# Side-chain swaps in a minibinder against protein adenylyltransferase

The target was a protein adenylyltransferase, represented by this sequence: MEMNKNNFKFKKTEIGLIPEDWEVVKYIKVLKKLKPILEREFKVSKIGLFGSVVRNEQSQDSDIDIIVEFSEPIGLKFVELAEFLEKKLGRKVDLVSSKGISPYIKPYIEKEVIYI

The starting minibinder had this sequence: PLSPEEREALKQKYYRQIQRFVSHQDFPETVAAGRIFIELFPEDPVLVAEVRTYILYGEGKINL

The two are predicted to dock like this:
């Protein structure tokens, strides 16, 4: 999937220049690896990244915005899922259910979401 | 096994998640979460009573 105008931008770090979207690529790879566990243990039918990390606007302390859809209600395991993802991604996660999103906000998320 | 402090923190974390499900009108999740909550924390009758109210409201919305 193309991200932000098909062009890489670079940022200077203490180890040299790296693509500005490098961080999102690692999150995509981790989530793809986790997908069987997410489906089996957490009933996840669909999972996507959105927000600042997808727009390449994240700061060091930005949460990772994740949208999920479930094949059936999971109740309190929603808390465990958020914590599981935080542990695997190494950063705070803002987990939202697609069925709990306001219809006024949902179209804006759908415009940028990268589904795994 | 959880310490009393860890158990209290977990209870509050779960209660807040139920409140989020309610505020987002995710009633199937509200009912599923609420039913588990009242089984896990029967020693807190005040919070259980509130969660039972959420379950009843959510069940009404689903069954319409």
């Amino acid at each position: 999937m193309e991200m932000n105008k098909n062009n890489f931008k670079f940022k200077k770090t203490e180890i040299g220049l790296i693509p500005e979207d490098w961080e999102v690529v690692k999150y995509i790879k981790v989530l793809k690896k986790l997908k069987p566990i997410l489906e089996r243990e957490f009933k996840v039918s669909k999972i996507g990244l959105f927000g600042s990390v997808v727009r390449n606007e994240q700061s060091q302390d930005s949460d990772i915005d994740i949208i999920v859809e479930f094949s059936e209600p999971i109740g309190l395991k929603f808390v465990e899922l958020a914590e599981f993802l935080e542990k695997k991604l190494g950063r705070k996660v803002d987990l939202v259910s697609s069925k709990g999103i306001s219809p006024y906000i949902k179209p804006y998320i759908e415009k940028e979401v990268i589904y795994i | 096994p959880l310490s009393p402090e860890e158990r209290e923190a977990l209870k509050q974390k779960y209660y807040r998640q139920i409140q989020r499900f309610v505020s987002h009108q995710d009633f199937p999740e509200t009912v599923a979460a609420g039913r588990i909550f009242i089984e896990l924390f029967p020693e807190d009758p005040v919070l259980v009573a509130e969660v039972r109210t959420y379950i009843l409201y959510g069940e009404g919305k689903i069954n319409l």

All structures and binding effects described here were predicted by computation, and none was measured experimentally.

1. Relative to the starting design, the binder swap A33→Y was predicted to bind far worse. A33, in the binder's second helix, had rested against target G75 and L76, whereas the tyrosine mutant could not be placed on the target with confidence. Glycine has no side chain, so a partner helix can approach it closely, and the space that held an alanine methyl group probably could not take an aromatic ring. The starting design remained the current lead.

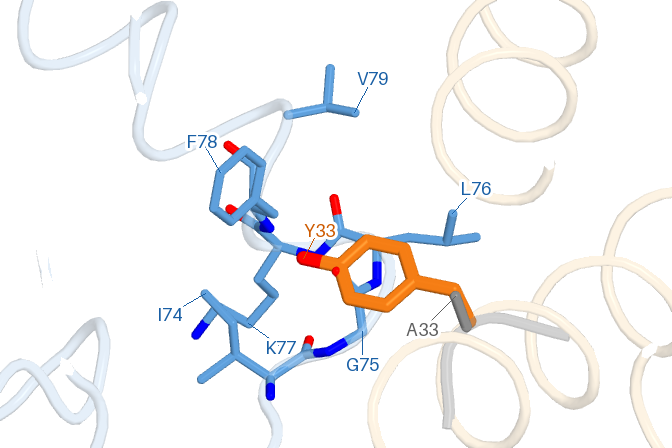
A33→Y is laid onto the earlier design's pose, with the old side chain in gray, the new one in orange and target residues I74 to V79 in blue. Only one of the repeated predictions is pictured each time, with dashes for its possible hydrogen bonds; the discussion ignores those that don't recur across predictions.

2. The paired swaps K13→W and Q17→N likely made a much looser binder than the current lead. Both positions lay in the binder's first helix, where K13 had touched target V79 and formed a salt bridge with E83, and Q17 had lain against target F78 and V79. No reliable pose emerged for the mutant. Tryptophan removed the positive charge and asparagine shortened the reach of the amide, so either could have been responsible. Both were dropped.

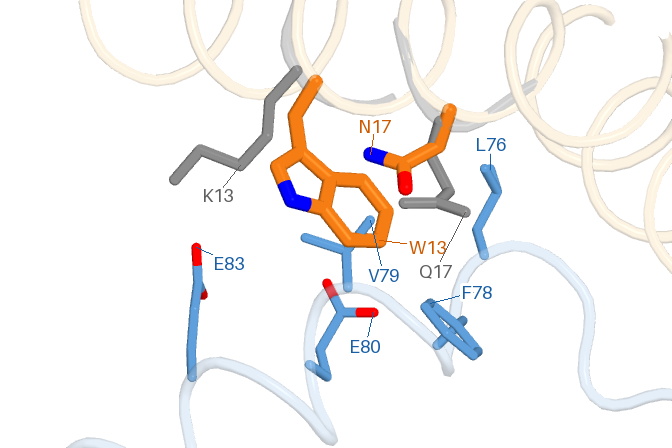
K13→W and Q17→N are superimposed on the earlier pose near target F78, V79 and E83.

3. Mutant A33→L was classed by the prediction as strongly affinity-lowering and was set aside. The close fit of binder A33 against target G75 and L76 gave way to a complex of uncertain geometry. Leucine is often a good partner for another leucine, but matching the hydrophobic character of target L76 was apparently of little use without room for the branched side chain.

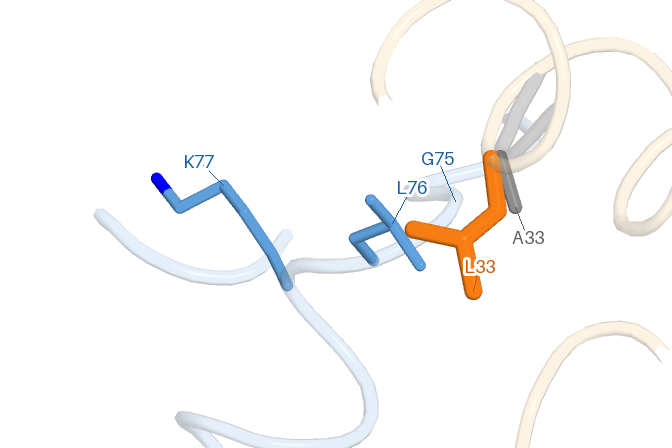
A33→L is overlaid on the earlier pose beside target G75, L76 and K77.

4. With Q17→K introduced, the computed affinity fell far below that of the current lead. The binder's neutral glutamine had covered target F78 and V79, and with lysine there the binder had no dependable placement. A charged group is costly to withdraw from water, and these nonpolar target residues presumably offered nothing in return. Q17 was retained.

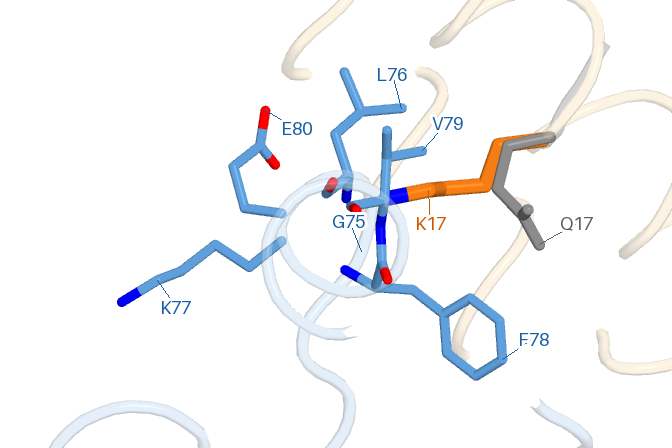
Q17→K is shown on the earlier pose with target residues G75 to E80, including F78 and V79.

5. Compared with the current lead, the mutant carrying A32→R and A33→G was expected to bind far worse. In the binder's second helix, A32 had only grazed target P73 and G75, while A33 had sat against G75 and L76. The mutant's pose was too uncertain for new contacts to be assigned. Glycine removed a packing methyl group and tends to destabilize helices, and arginine added bulk and charge close to a target loop. Their effects could not be separated, and neither swap was kept.

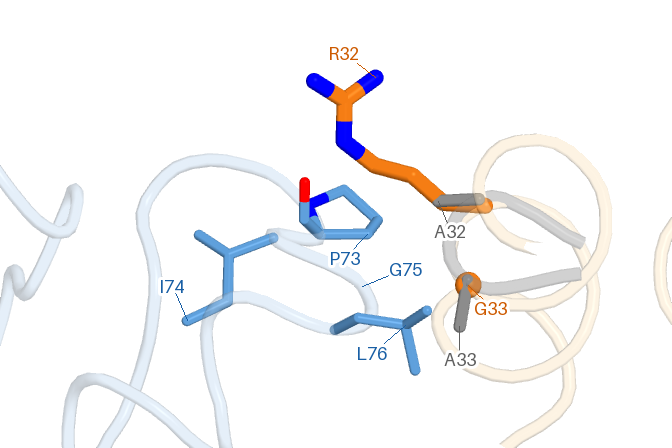
A32→R and A33→G appear with target P73, I74, G75 and L76.

6. F41→Y made the binder tighter than the current lead, according to the prediction. This position lay in a binder loop, and neither phenylalanine nor tyrosine made any lasting contact with the target, so the contacts did not explain the gain. The added hydroxyl may have suited the loop's own surroundings. The mutant became the current lead, and Y41 was carried forward.

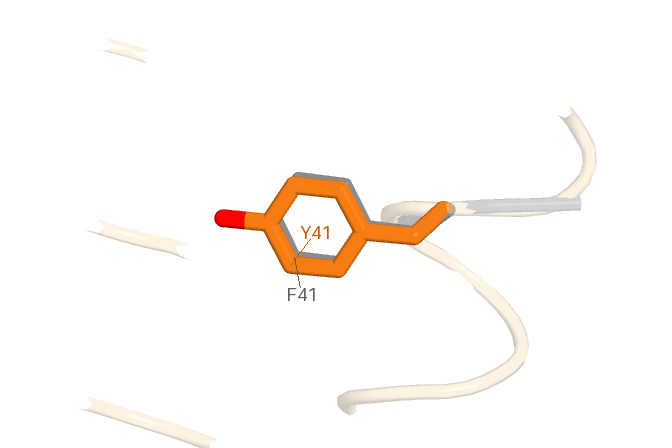
F41→Y is shown with no target residue near enough to be drawn.

7. Mutant A33→S was predicted to be affinity-lowering. Serine sat against target G75 and L76 just as the binder's alanine had, so the loss did not come from a missing contact. Although serine is nearly as small as alanine, it is more polar and less inclined to form a helix. Its hydroxyl was probably poorly accommodated in this snug, largely nonpolar spot, and the current lead kept its alanine.

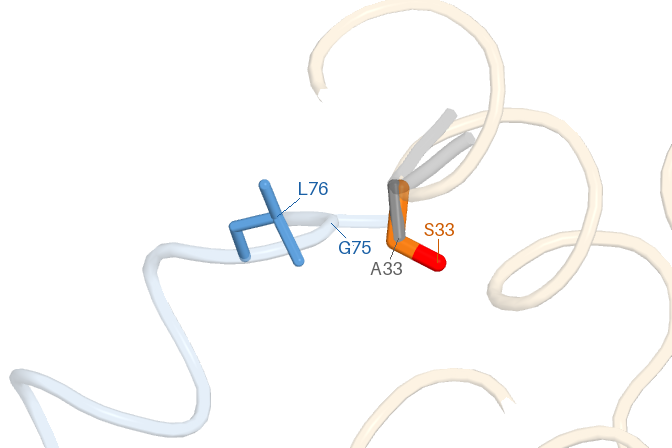
A33→S is drawn beside target G75 and L76.

8. With L10→N in the binder's first helix, the modelled affinity dropped steeply. L10 had merely brushed target E80, and asparagine made no persistent contact at all. So faint a contact hardly accounted for so large a loss. A plausible inference was that leucine supported the helix or its packing within the binder, a role for which the polar asparagine, a poor helix former, was ill suited. The swap was discarded.

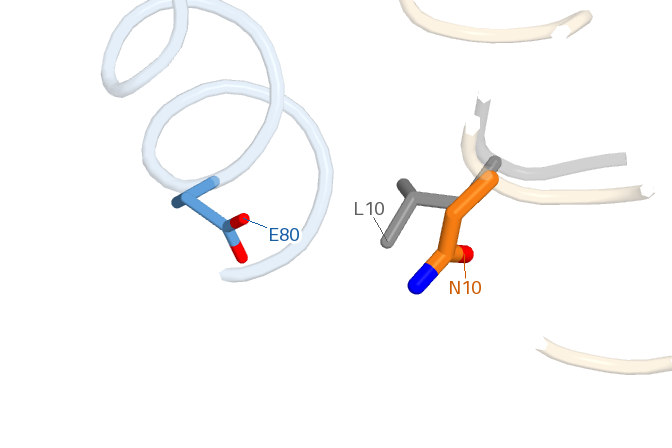
L10→N is shown with target E80.

9. Relative to the current lead, I36→Q was predicted to bind better. The isoleucine, in the binder's second helix, had offered only nonpolar contact with target L76. Glutamine preserved that contact and added hydrogen bonds to the target backbone at I74 and L76. Its methylene groups can lie along a hydrophobic neighbor while its amide donates and accepts hydrogen bonds, which probably suited a site with accessible main chain beside a leucine. The mutant, carrying both Q36 and Y41, became the current lead.

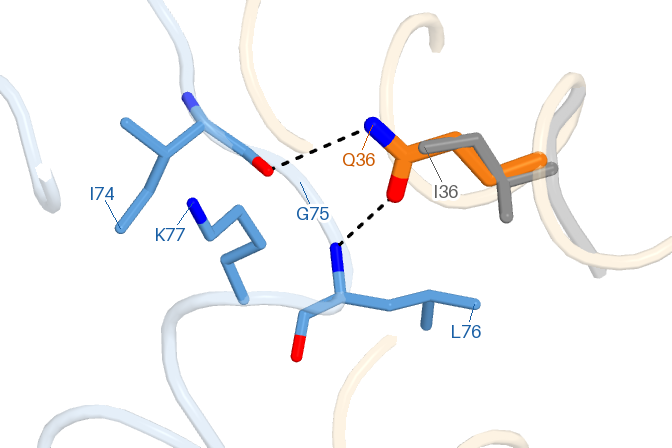
I36→Q appears alongside target I74, G75, L76 and K77.

10. Q36→Y yielded a looser binder than the current lead in the calculation. The binder's tyrosine still leaned on target L76, but the hydrogen bonds to the backbone of I74 and L76 disappeared. Tyrosine does carry a polar group, but at the far end of a rigid ring, where it apparently could not stand in for the flexible amide. Q36 stayed.

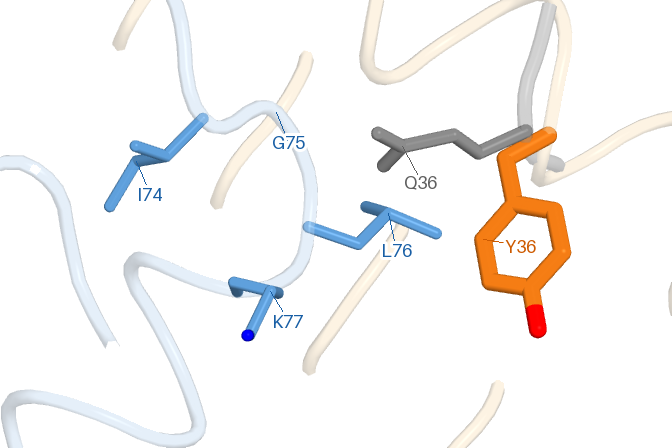
Q36→Y is drawn with target residues I74 to K77.

11. The double mutant Y14→R and Q36→F was computed to be severely affinity-lowering. Y14, in the binder's first helix, had spread across target L76, V79 and E80 and hydrogen-bonded to E80, while binder Q36 had engaged the target backbone. The mutant had no trustworthy pose. Arginine might in principle have paired with target E80, but the swaps together removed both a broad aromatic contact and the backbone-binding amide. The loss could not be apportioned between them, and the current lead was unchanged.

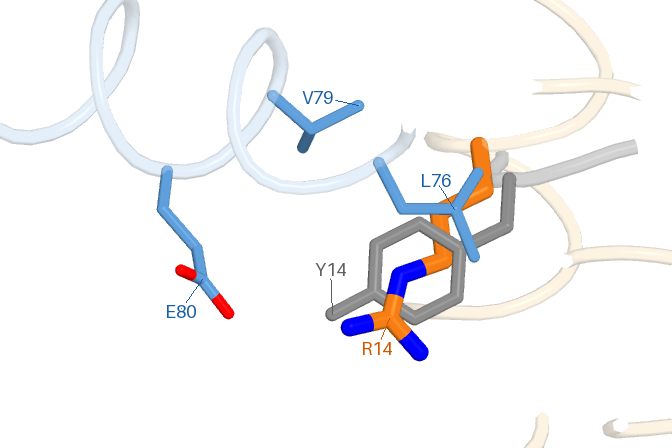
The Y14→R swap is shown near target L76, V79 and E80.

12. With A33→M introduced, the predicted affinity fell sharply, and the swap was not adopted. Methionine still touched target G75 and L76, but contacts were lost elsewhere. Binder Y14 gave up its hydrogen bond and packing with target E80, and binder I18 parted from target L76. The longer side chain seemed to act as a wedge, holding the first helix away from the surface. A residue could thus keep its own contacts while costing another helix some of its grip.

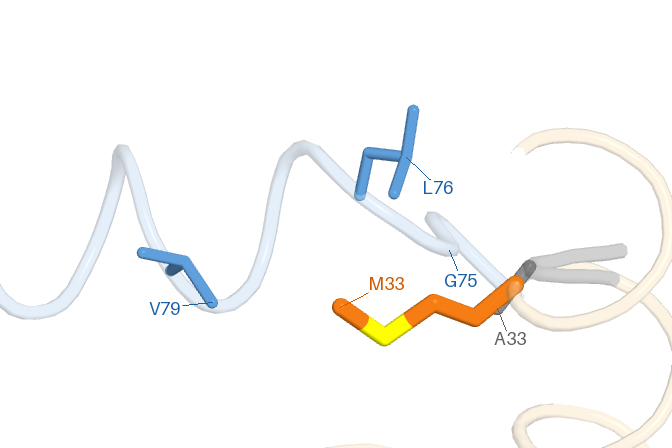
A33→M is pictured with target G75, L76 and V79.

13. Set against the current lead, Y14→L was expected to bind much worse. The binder's tyrosine had combined packing over target L76, V79 and E80 with a hydrogen bond to E80, and with leucine no well-defined complex was found. Leucine is hydrophobic, but it is shorter and has neither the flat ring nor the hydroxyl. The position probably needed that reach, that polar tip or both, and Y14 was kept.

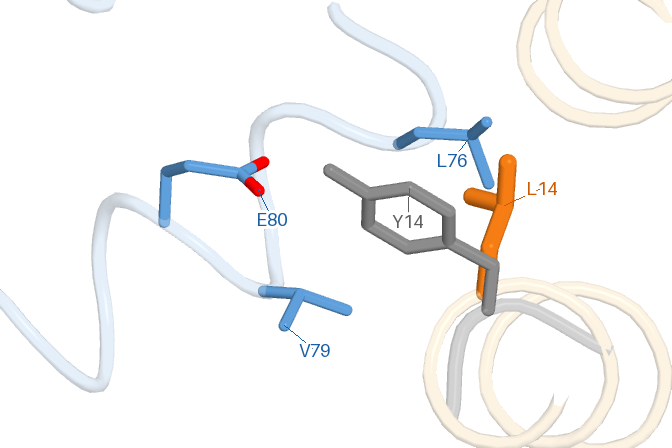
Y14→L is laid onto the earlier pose next to target L76, V79 and E80.

14. D26→Y was predicted to make the binder looser than the current lead. The aspartate, in a binder loop, had made only glancing contact with target S97 and K99. Tyrosine packed against both and hydrogen-bonded to S97, so the contacts did not explain the decline. Losing a negative charge near target K99, or disturbing the shape of the binder loop, may have outweighed the added contact. The swap was rejected.

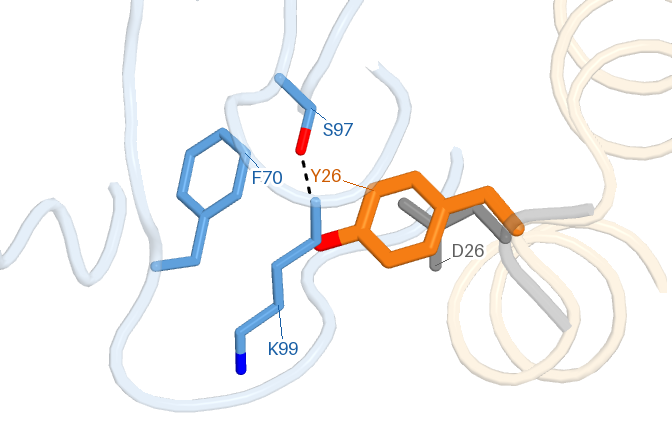
D26→Y is shown among target F70, S97 and K99.

15. The mutant combining K13→R and Q36→F was modelled as strongly affinity-lowering. In the binder's first helix, arginine kept the salt bridge with target E83 and packed against that residue, but it no longer touched V79. In the second helix, phenylalanine kept contact with target L76 but could not form the backbone hydrogen bonds. Each swap gave something up, so this mutant did not show whether arginine alone was tolerable. Neither was carried forward.

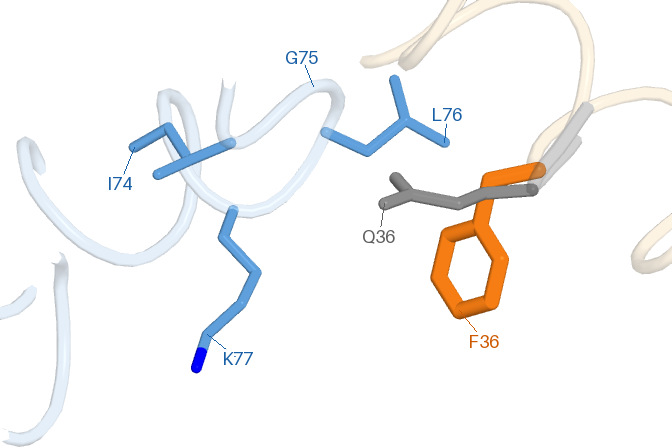
The Q36→F swap of the double mutant appears with target I74, G75, L76 and K77.

16. With Q36→F introduced alone, the computed affinity again fell far below that of the current lead. As before, the binder's ring lay against target L76 and the hydrogen bonds to the backbone of I74 and L76 were gone. This swap was therefore sufficient for a large loss without K13→R. Since isoleucine, tyrosine and phenylalanine all touched target L76 yet fared worse than glutamine, the amide's hydrogen bonds were the likeliest source of its advantage. Q36 remained in place.

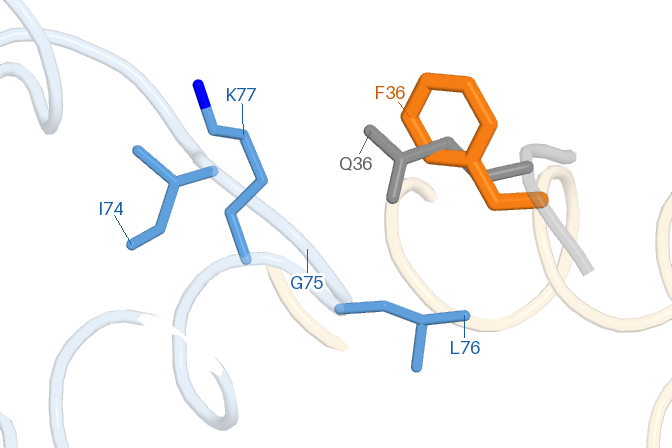
Q36→F is drawn beside target residues I74 to K77.

17. Relative to the current lead, K13→I was predicted to bind far more weakly. The binder's lysine had lain against target V79 while pairing its charge with E83, and the isoleucine mutant could not be positioned reliably. Isoleucine might have suited V79, but it is short, branched near the backbone and unable to form a salt bridge. The result suggested a need for a long, positively charged side chain, consistent with the earlier tryptophan-containing mutant. K13 was retained.

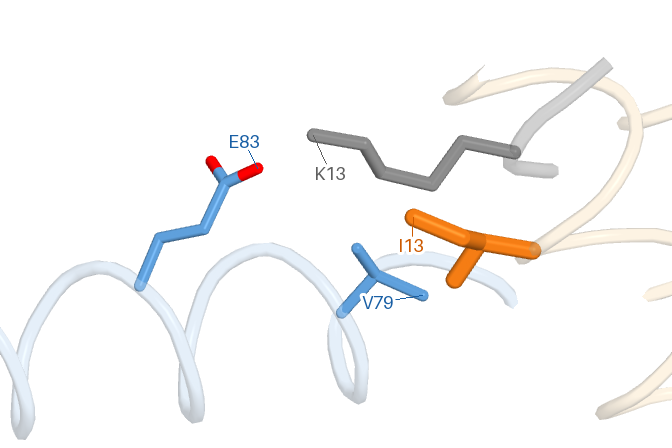
K13→I is shown with target V79 and E83.

18. D26→E and L47→K together made the modelled binder tighter than the current lead. Where the binder's loop aspartate had scarcely reached target S97 and K99, glutamate hydrogen-bonded to S97 and lay against K99 and G100. Position 47, in the binder's third helix, had no consistent target contact before or after. Glutamate offered extra reach while keeping the negative charge that tyrosine had lacked, which was a plausible source of the gain. However, lysine might have helped through the binder's own fold or surface, and neither swap was tested alone. Both entered the current lead.

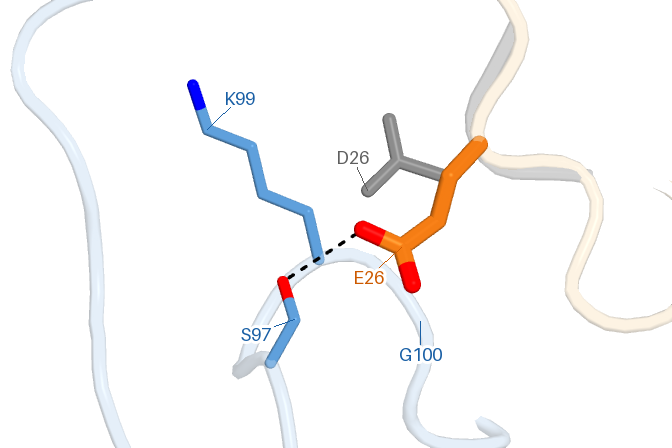
The D26→E swap is pictured near target S97, K99 and G100.

19. The mutant with L10→I and Y14→L was predicted to be heavily affinity-lowering. In the binder's first helix, L10 had lightly touched target E80, and Y14 had covered L76, V79 and E80 and hydrogen-bonded to E80. No convincing arrangement was obtained for the mutant complex. Y14→L had already caused a large loss by itself, so all that could be said of L10→I was that it did not rescue that swap. Both were discarded.

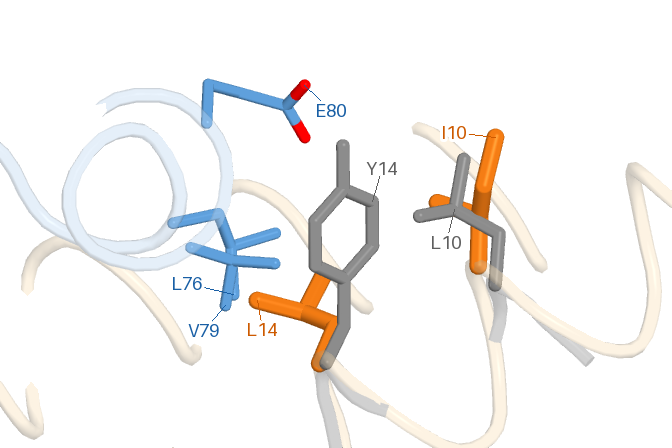
L10→I and Y14→L are overlaid on the earlier pose with target L76, V79 and E80.

The best design overall was mutant 18, which carried D26→E, I36→Q, F41→Y and L47→K. It was predicted to bind far better than the starting design, and its interface was modelled with confidence.

Its sequence was: PLSPEEREALKQKYYRQIQRFVSHQEFPETVAAGRQFIELYPEDPVKVAEVRTYILYGEGKINL

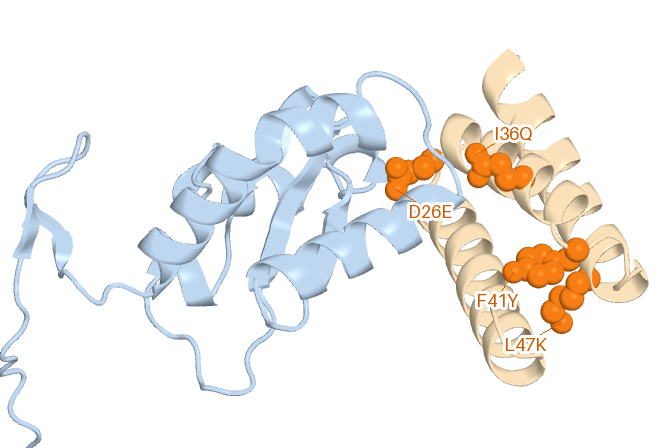
The whole final complex is shown with the target in pale blue, the binder in pale orange and the side chains that differ from the start as orange spheres.

Taken together, the predictions favored a binder that covered the target's hydrophobic L76, F78 and V79 and met the polar groups around them. On the binder's first helix, this meant a lysine at position 13 to span target V79 and E83, a tyrosine at 14 to combine packing with a hydrogen bond to target E80, and a neutral glutamine at 17 over target F78 and V79. On the second helix, it meant a small, nonpolar alanine at 33 against target G75 and L76, and a glutamine at 36 to bond with the target backbone. Binder I18, F21, H24 and P28 added packing, and binder E29 bonded to the backbone of target I74 and G75, although these positions were never varied. A glutamate at binder position 26, reaching target S97, K99 and G100, was favored in combination with K47, and binder Y41 was favored without any steady contact.

The predictions disfavored a larger or more polar residue at binder position 33, aromatic rings at 36, isoleucine in place of the charge at 13, leucine at 14 and a positive charge at 17. They also disfavored asparagine at 10, where the original leucine hardly touched the target, and tyrosine at 26, even though it added contacts.